Engineer: The target is a sensor histidine kinase from Bacillota, possibly just one domain of it.

Target sequence: MVDELRHLSKYDSERTKLELANIRLDELLESIIYNYQVQAFEKNIEIHSQIEPVIALVDEKKFSQVLINLLSNAIKYTNVGGVITVMCHSDEQHIYIKVVDNGIGIPEVDLKHIFERFYRVDKSRSKETGGIGVGLTIAKSIVEAHGGLLSVKSEVGIGSEFMIQLKII

Starting binder sequence: PDFLLEFLEEQIERFRNLPPEEKREFYNRLVRFLRRMARLEGIDAEAFLDAMELADAEDMEEALRRFLEFLRRAYEERRRRQQ

Computed backbone of the complex, before any changes:
Amino acid sequence: MVDELRHLSKYDSERTKLELANIRLDELLESIIYNYQVQAFEKNIEIHSQIEPVIALVDEKKFSQVLINLLSNAIKYTNVGGVITVMCHSDEQHIYIKVVDNGIGIPEVDLKHIFERFYRVDKSRSKETGGIGVGLTIAKSIVEAHGGLLSVKSEVGIGSEFMIQLKII
Amino acid sequence: PDFLLEFLEEQIERFRNLPPEEKREFYNRLVRFLRRMARLEGIDAEAFLDAMELADAEDMEEALRRFLEFLRRAYEERRRRQQ
Repeated sequence: MVDELRHLSKYDSERTKLELANIRLDELLESIIYNYQVQAFEKNIEIHSQIEPVIALVDEKKFSQVLINLLSNAIKYTNVGGVITVMCHSDEQHIYIKVVDNGIGIPEVDLKHIFERFYRVDKSRSKETGGIGVGLTIAKSIVEAHGGLLSVKSEVGIGSEFMIQLKII
Repeated sequence: PDFLLEFLEEQIERFRNLPPEEKREFYNRLVRFLRRMARLEGIDAEAFLDAMELADAEDMEEALRRFLEFLRRAYEERRRRQQ
């Protein structure tokens, strides 16, 4: 029993261990956006950016995974001809990153559960959309390990907004 | 950087094989894409792309091929500066 608990604690600890560094968050975002431009173009989706220069204390690899998960989900759920906007700005207290799409949206009943492990918004479409909940669960865990908040606002037929809020340290 | 050149070569071939009625929309979309990519890479291409937006239907393919050469030269110059 104790050894099993230590093994589980070790896995949780390794997932939350952060290699923090001061990172040009604007440059990181632009690099990730660049890597997805071809995929978006092939789906007739435009990715626009409104990114202010900002430095954040983050684990670059893990935070890159958060951004990749949000952006790839936005591309999957934005309709052909749609638009995704990636925004980044800060005030004196926080850094805000938003990924906004004009896709299919998330029903209100599902919004309560989209960060749960293995949750699927549409079980009849699970083959097409893949494991959406796994990526968002990982993204939420990483953001929370950074002391931040990952939230969502969405309306069916209008689109979704995912927001990361980080404290300025 | 070489993947954008290869991608653009593929899109020029797609453009050539499109029905005439679809060529303008595809071209306009590709020009907007190239502008975003050039900005993200820090390549000063605004004047070239502005001129491409004005291309007549008969000049669209040639404009794309000339932009491909423009990109190729820009990448070669960047590589030389970094050595």

Analyst: All structures and binding outcomes here come from computer prediction, and none is measured.

Engineer: The first round is F7Y with E41R. The binder's F7 rests against target V38, F41 and E42, and its E41 hydrogen-bonds to target Y34. Is predicted binding worse or better?

Analyst: Better, so this becomes the current lead. Y7 keeps the ring contacts and adds a hydrogen bond to E42, while R41 lies against Y34 without the old bond. The tyrosine hydroxyl plausibly helps, but either replacement could be responsible.

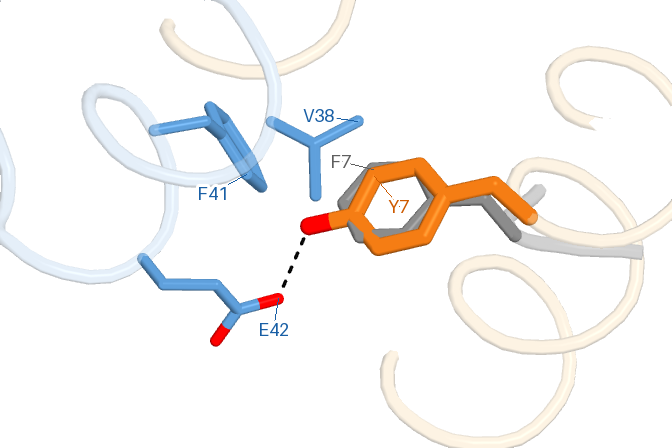
F7Y beside target V38, F41 and E42, with the old side chain gray, the new one orange and target residues blue. Here and below, any dashes link polar atoms that lie close in one sampled model; the discussion ignores those that don't recur across predictions.

Engineer: What verdict would you give R29N with R36H? Binder R29 hydrogen-bonds to target N44 and the backbone of F41. R36 touches target H48 and forms a salt bridge with E46.

Analyst: Very unfavourable; predicted binding drops sharply, and the binder cannot be placed reliably. Both new side chains are shorter and largely uncharged, so they probably cannot supply the arginines' bonds.

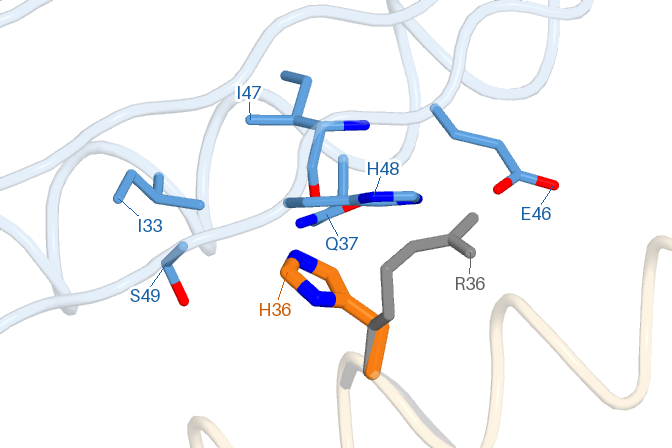
R36H laid onto the earlier pose, near target Q37, E46 and H48.

Engineer: Tell me whether D44P with Y75F affects binding. Binder D44 sits in a loop with no stable target contact, and Y75, in helix 4, grazes target Y34.

Analyst: It seems to: predicted binding improves, and both are carried forward. Neither new residue holds a target contact, so the interface offers no explanation. Proline might stiffen the loop.

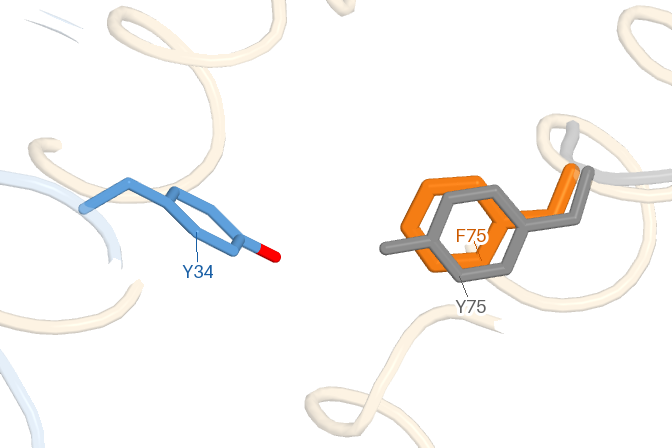
Y75F near target Y34.

Engineer: Is binding worse or better with E25A and F48M? These sit in binder helices 2 and 3, and neither engages the target.

Analyst: Better in the prediction, and both join the current lead. A25 and M48 make no lasting contact either, so any benefit is presumably indirect.

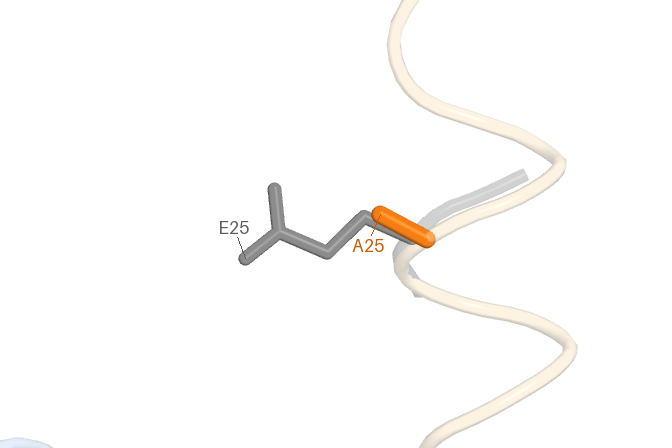
E25A, with no target residue close enough to draw.

Engineer: Your verdict on L54D with R66E, in binder helices 3 and 4? Neither original has a steady target contact.

Analyst: Strongly unfavourable; modelled binding falls a long way. The new residues also stay off the target, so contacts don't explain it. Losing a leucine and adding negative charge may unsettle the binder's fold.

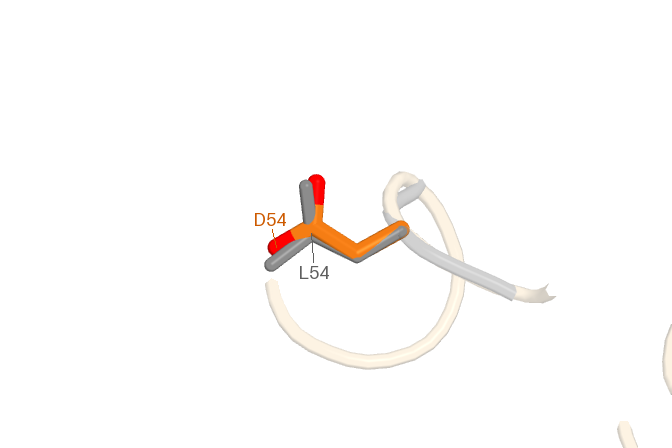
L54D, with no target residue within drawing range.

Engineer: Do E6P and A74V affect binding? The originals, in binder helices 1 and 4, have no regular target partner.

Analyst: They don't appear to; the prediction is about the same, and neither is kept. P6 and V74 gain no contacts. Proline often disrupts helices, but may be tolerated this near the chain's start.

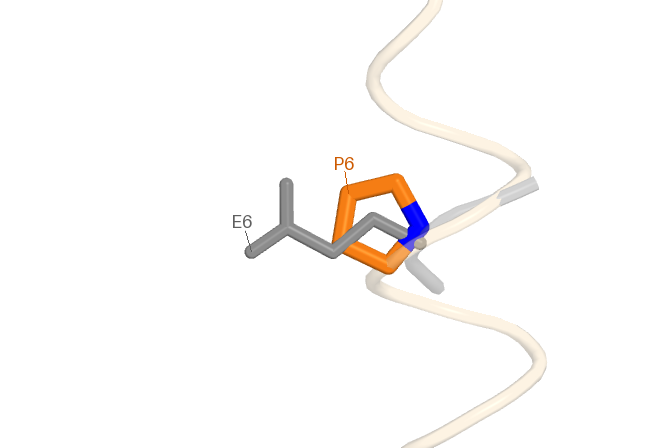
E6P, with no target residue near enough to show.

Engineer: Is binding worse or better when E6P is paired with E21G? Binder E21, in helix 2, also lacks a stable target contact.

Analyst: Neither; predicted binding is essentially unchanged, and the current lead stays. Both new residues remain uninvolved, suggesting these positions have some latitude.

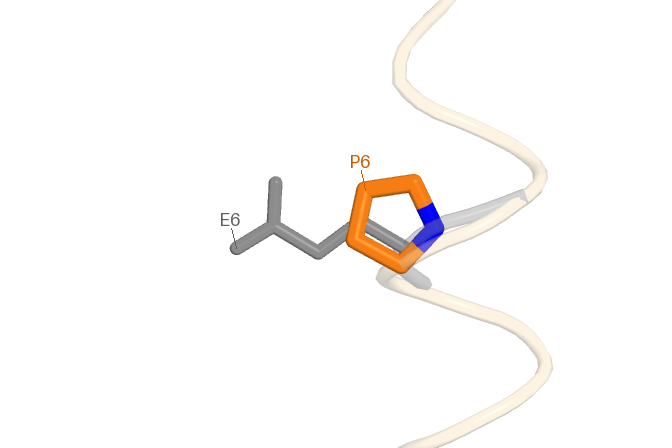
E6P in this pairing, with no target residue close enough to draw.

Engineer: How do you judge Y7F with F33R? Binder Y7 bonds to target E42 and touches V38 and F41. F33 nestles against target Q37, V38 and F41.

Analyst: Very unfavourable; computed binding plunges, and no dependable pose emerges. The starting design docks with F7, so I suspect F33R, which puts a charge against a largely nonpolar patch, though this round doesn't isolate it.

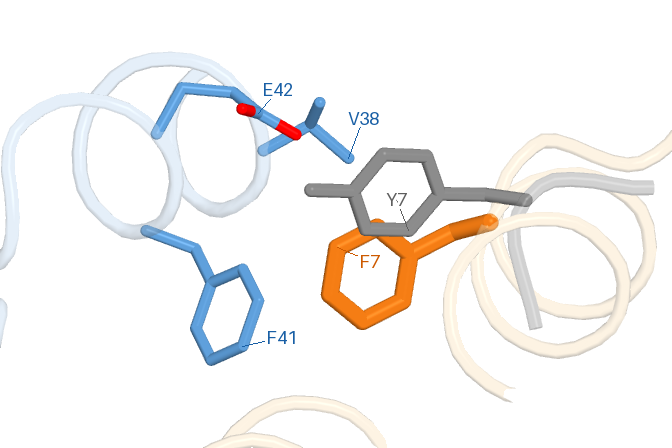
Y7F laid onto the earlier pose, beside target V38, F41 and E42.

Engineer: Tell me whether Q11K with L40I matters. Binder Q11 touches target F41, and L40 lies against target E30, I33, Y34 and Q37.

Analyst: It seems to: predicted binding weakens greatly, leaving the placement uncertain. Lysine brings charge beside an aromatic ring, and isoleucine branches nearer the backbone than leucine. Either could spoil the fit.

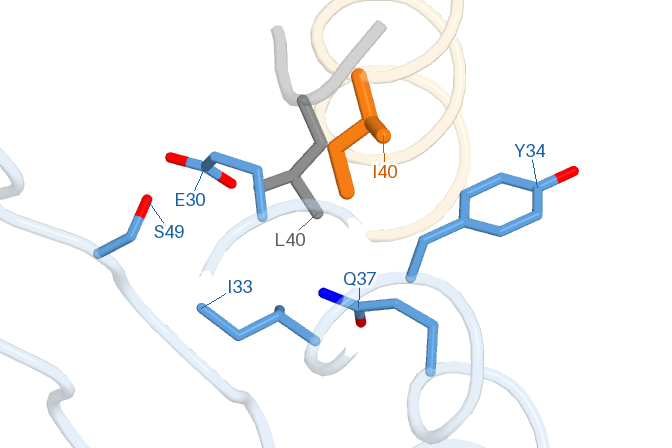
L40I near target E30, I33, Y34 and Q37.

Engineer: Worse or better with F26A and R29W? Binder F26 and R29 both touch target F41, and R29 makes those bonds to its backbone and N44.

Analyst: Predicted to be much worse, with no trustworthy pose. Alanine probably leaves a gap beside F41, and tryptophan cannot reproduce arginine's spread of hydrogen bonds.

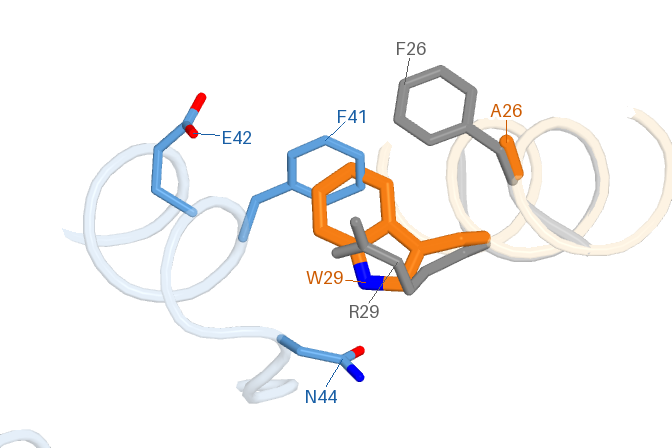
R29W and F26A laid onto the earlier pose, near target F41, E42 and N44.

Engineer: What about F33Y with R36Y? Binder F33 covers target Q37, V38 and F41, while R36 pairs with target E46.

Analyst: Highly unfavourable; expected binding goes far down, and the docking is unresolved. A hydroxyl may not fit at position 33. Tyrosine at 36 cannot form the salt bridge, a likely problem for the earlier histidine too.

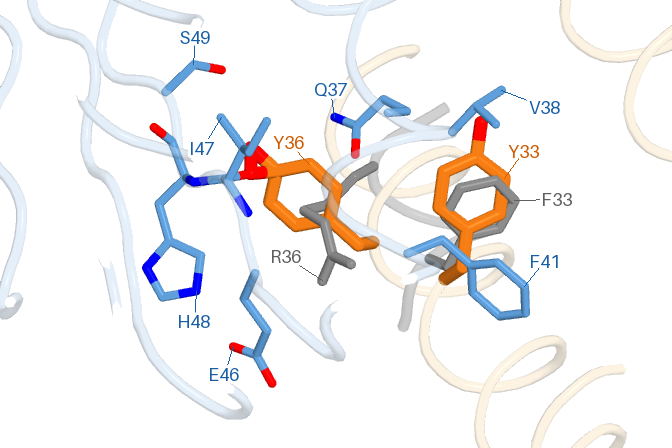
R36Y and F33Y near target Q37, V38, F41, E46 and H48.

Engineer: Do L4H and R14K affect binding? Binder L4 only brushes target Y34, and R14 forms a salt bridge with target E42.

Analyst: They seem to: modelled binding weakens a great deal. H4 touches Y34 and V38, and both H4 and binder D2 gain backbone hydrogen bonds with Y34. But K14 has no steady contact, and binder F3 loses V38. Those losses may outweigh the gains; keeping the positive charge does not preserve the bridge here.

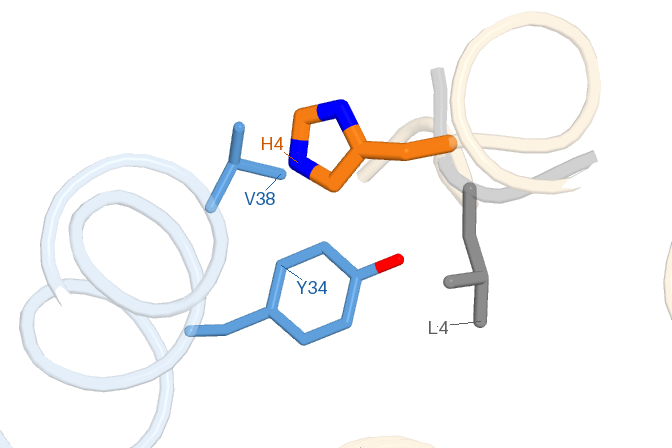
L4H beside target Y34 and V38.

Engineer: Is binding worse or better with F3V and R41V? Binder F3 leans on target Y34 and V38, and R41 on Y34.

Analyst: Far worse, by prediction. V41 still touches Y34, but V3 no longer holds the target. Valine may be too short to stand in for the ring, though the change at 41 could contribute.

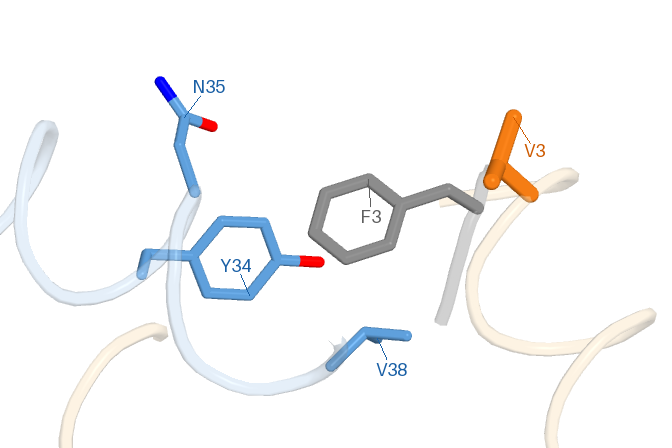
F3V near target Y34, N35 and V38.

Engineer: Your verdict on F3A with Q11L? Binder F3 contacts target Y34 and V38, and Q11 contacts target F41.

Analyst: Unfavourable; predicted binding goes down. A3 loses its contacts, as valine did, again suggesting that size matters there. L11 still touches F41, but binder Y7 no longer does, so leucine may disturb its neighbour.

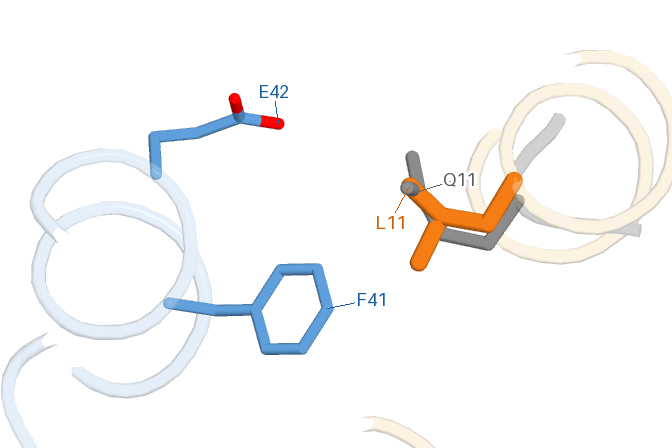
Q11L beside target F41 and E42.

Engineer: Tell me whether F26R with L30Q affects binding. Both originals, in binder helix 2, press against target F41.

Analyst: It seems to: computed binding weakens severely, without a credible pose. Polar side chains probably make a poor lining for the hydrophobic pocket around F41.

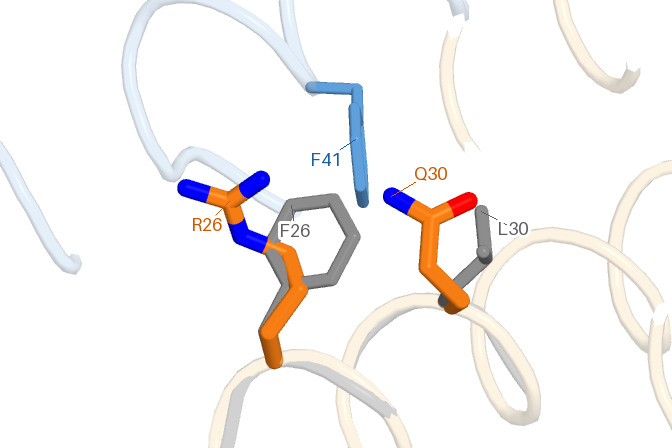
F26R and L30Q laid onto the earlier pose, beside target F41.

Engineer: Which design is best overall?

Analyst: The current lead, carrying F7Y, E41R, D44P, Y75F, E25A and F48M. It is predicted to bind far better than the start, with a confidently modelled interface.

Final sequence: PDFLLEYLEEQIERFRNLPPEEKRAFYNRLVRFLRRMARLRGIPAEAMLDAMELADAEDMEEALRRFLEFLRRAFEERRRRQQ

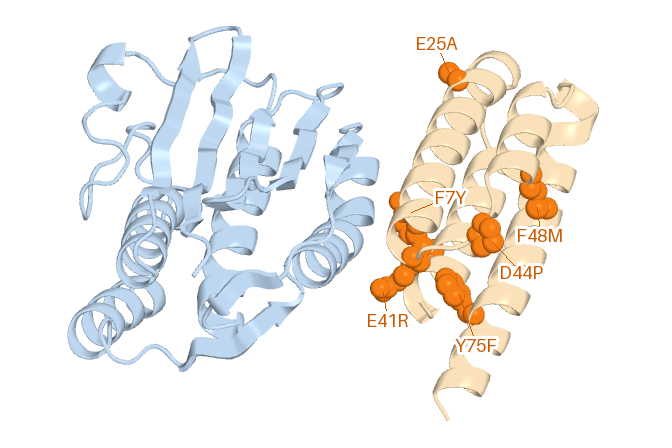
The final complex, with the target pale blue, the binder pale orange and side chains that differ from the start as orange spheres.

Engineer: What does this target want from a binder?

Analyst: The predictions favor a mostly nonpolar face on binder helices 1 and 2, covering target Y34, Q37, V38 and F41. That means aromatic rings at binder positions 3, 7, 26 and 33, aliphatic side chains at L30, M37 and L40, and neutral Q11 alongside.

Around that face, they favor tyrosine at 7 for target E42, and arginines: binder R14 for E42, R29 for N44 and the F41 backbone, R32 and R36 for E46, and R41 against Y34.

They disfavor shrinking the rings, putting polar groups into the nonpolar face, replacing the arginines, and adding acidic residues at binder positions 54 and 66. Since every replacement comes in a pair, these single-position preferences remain inferences.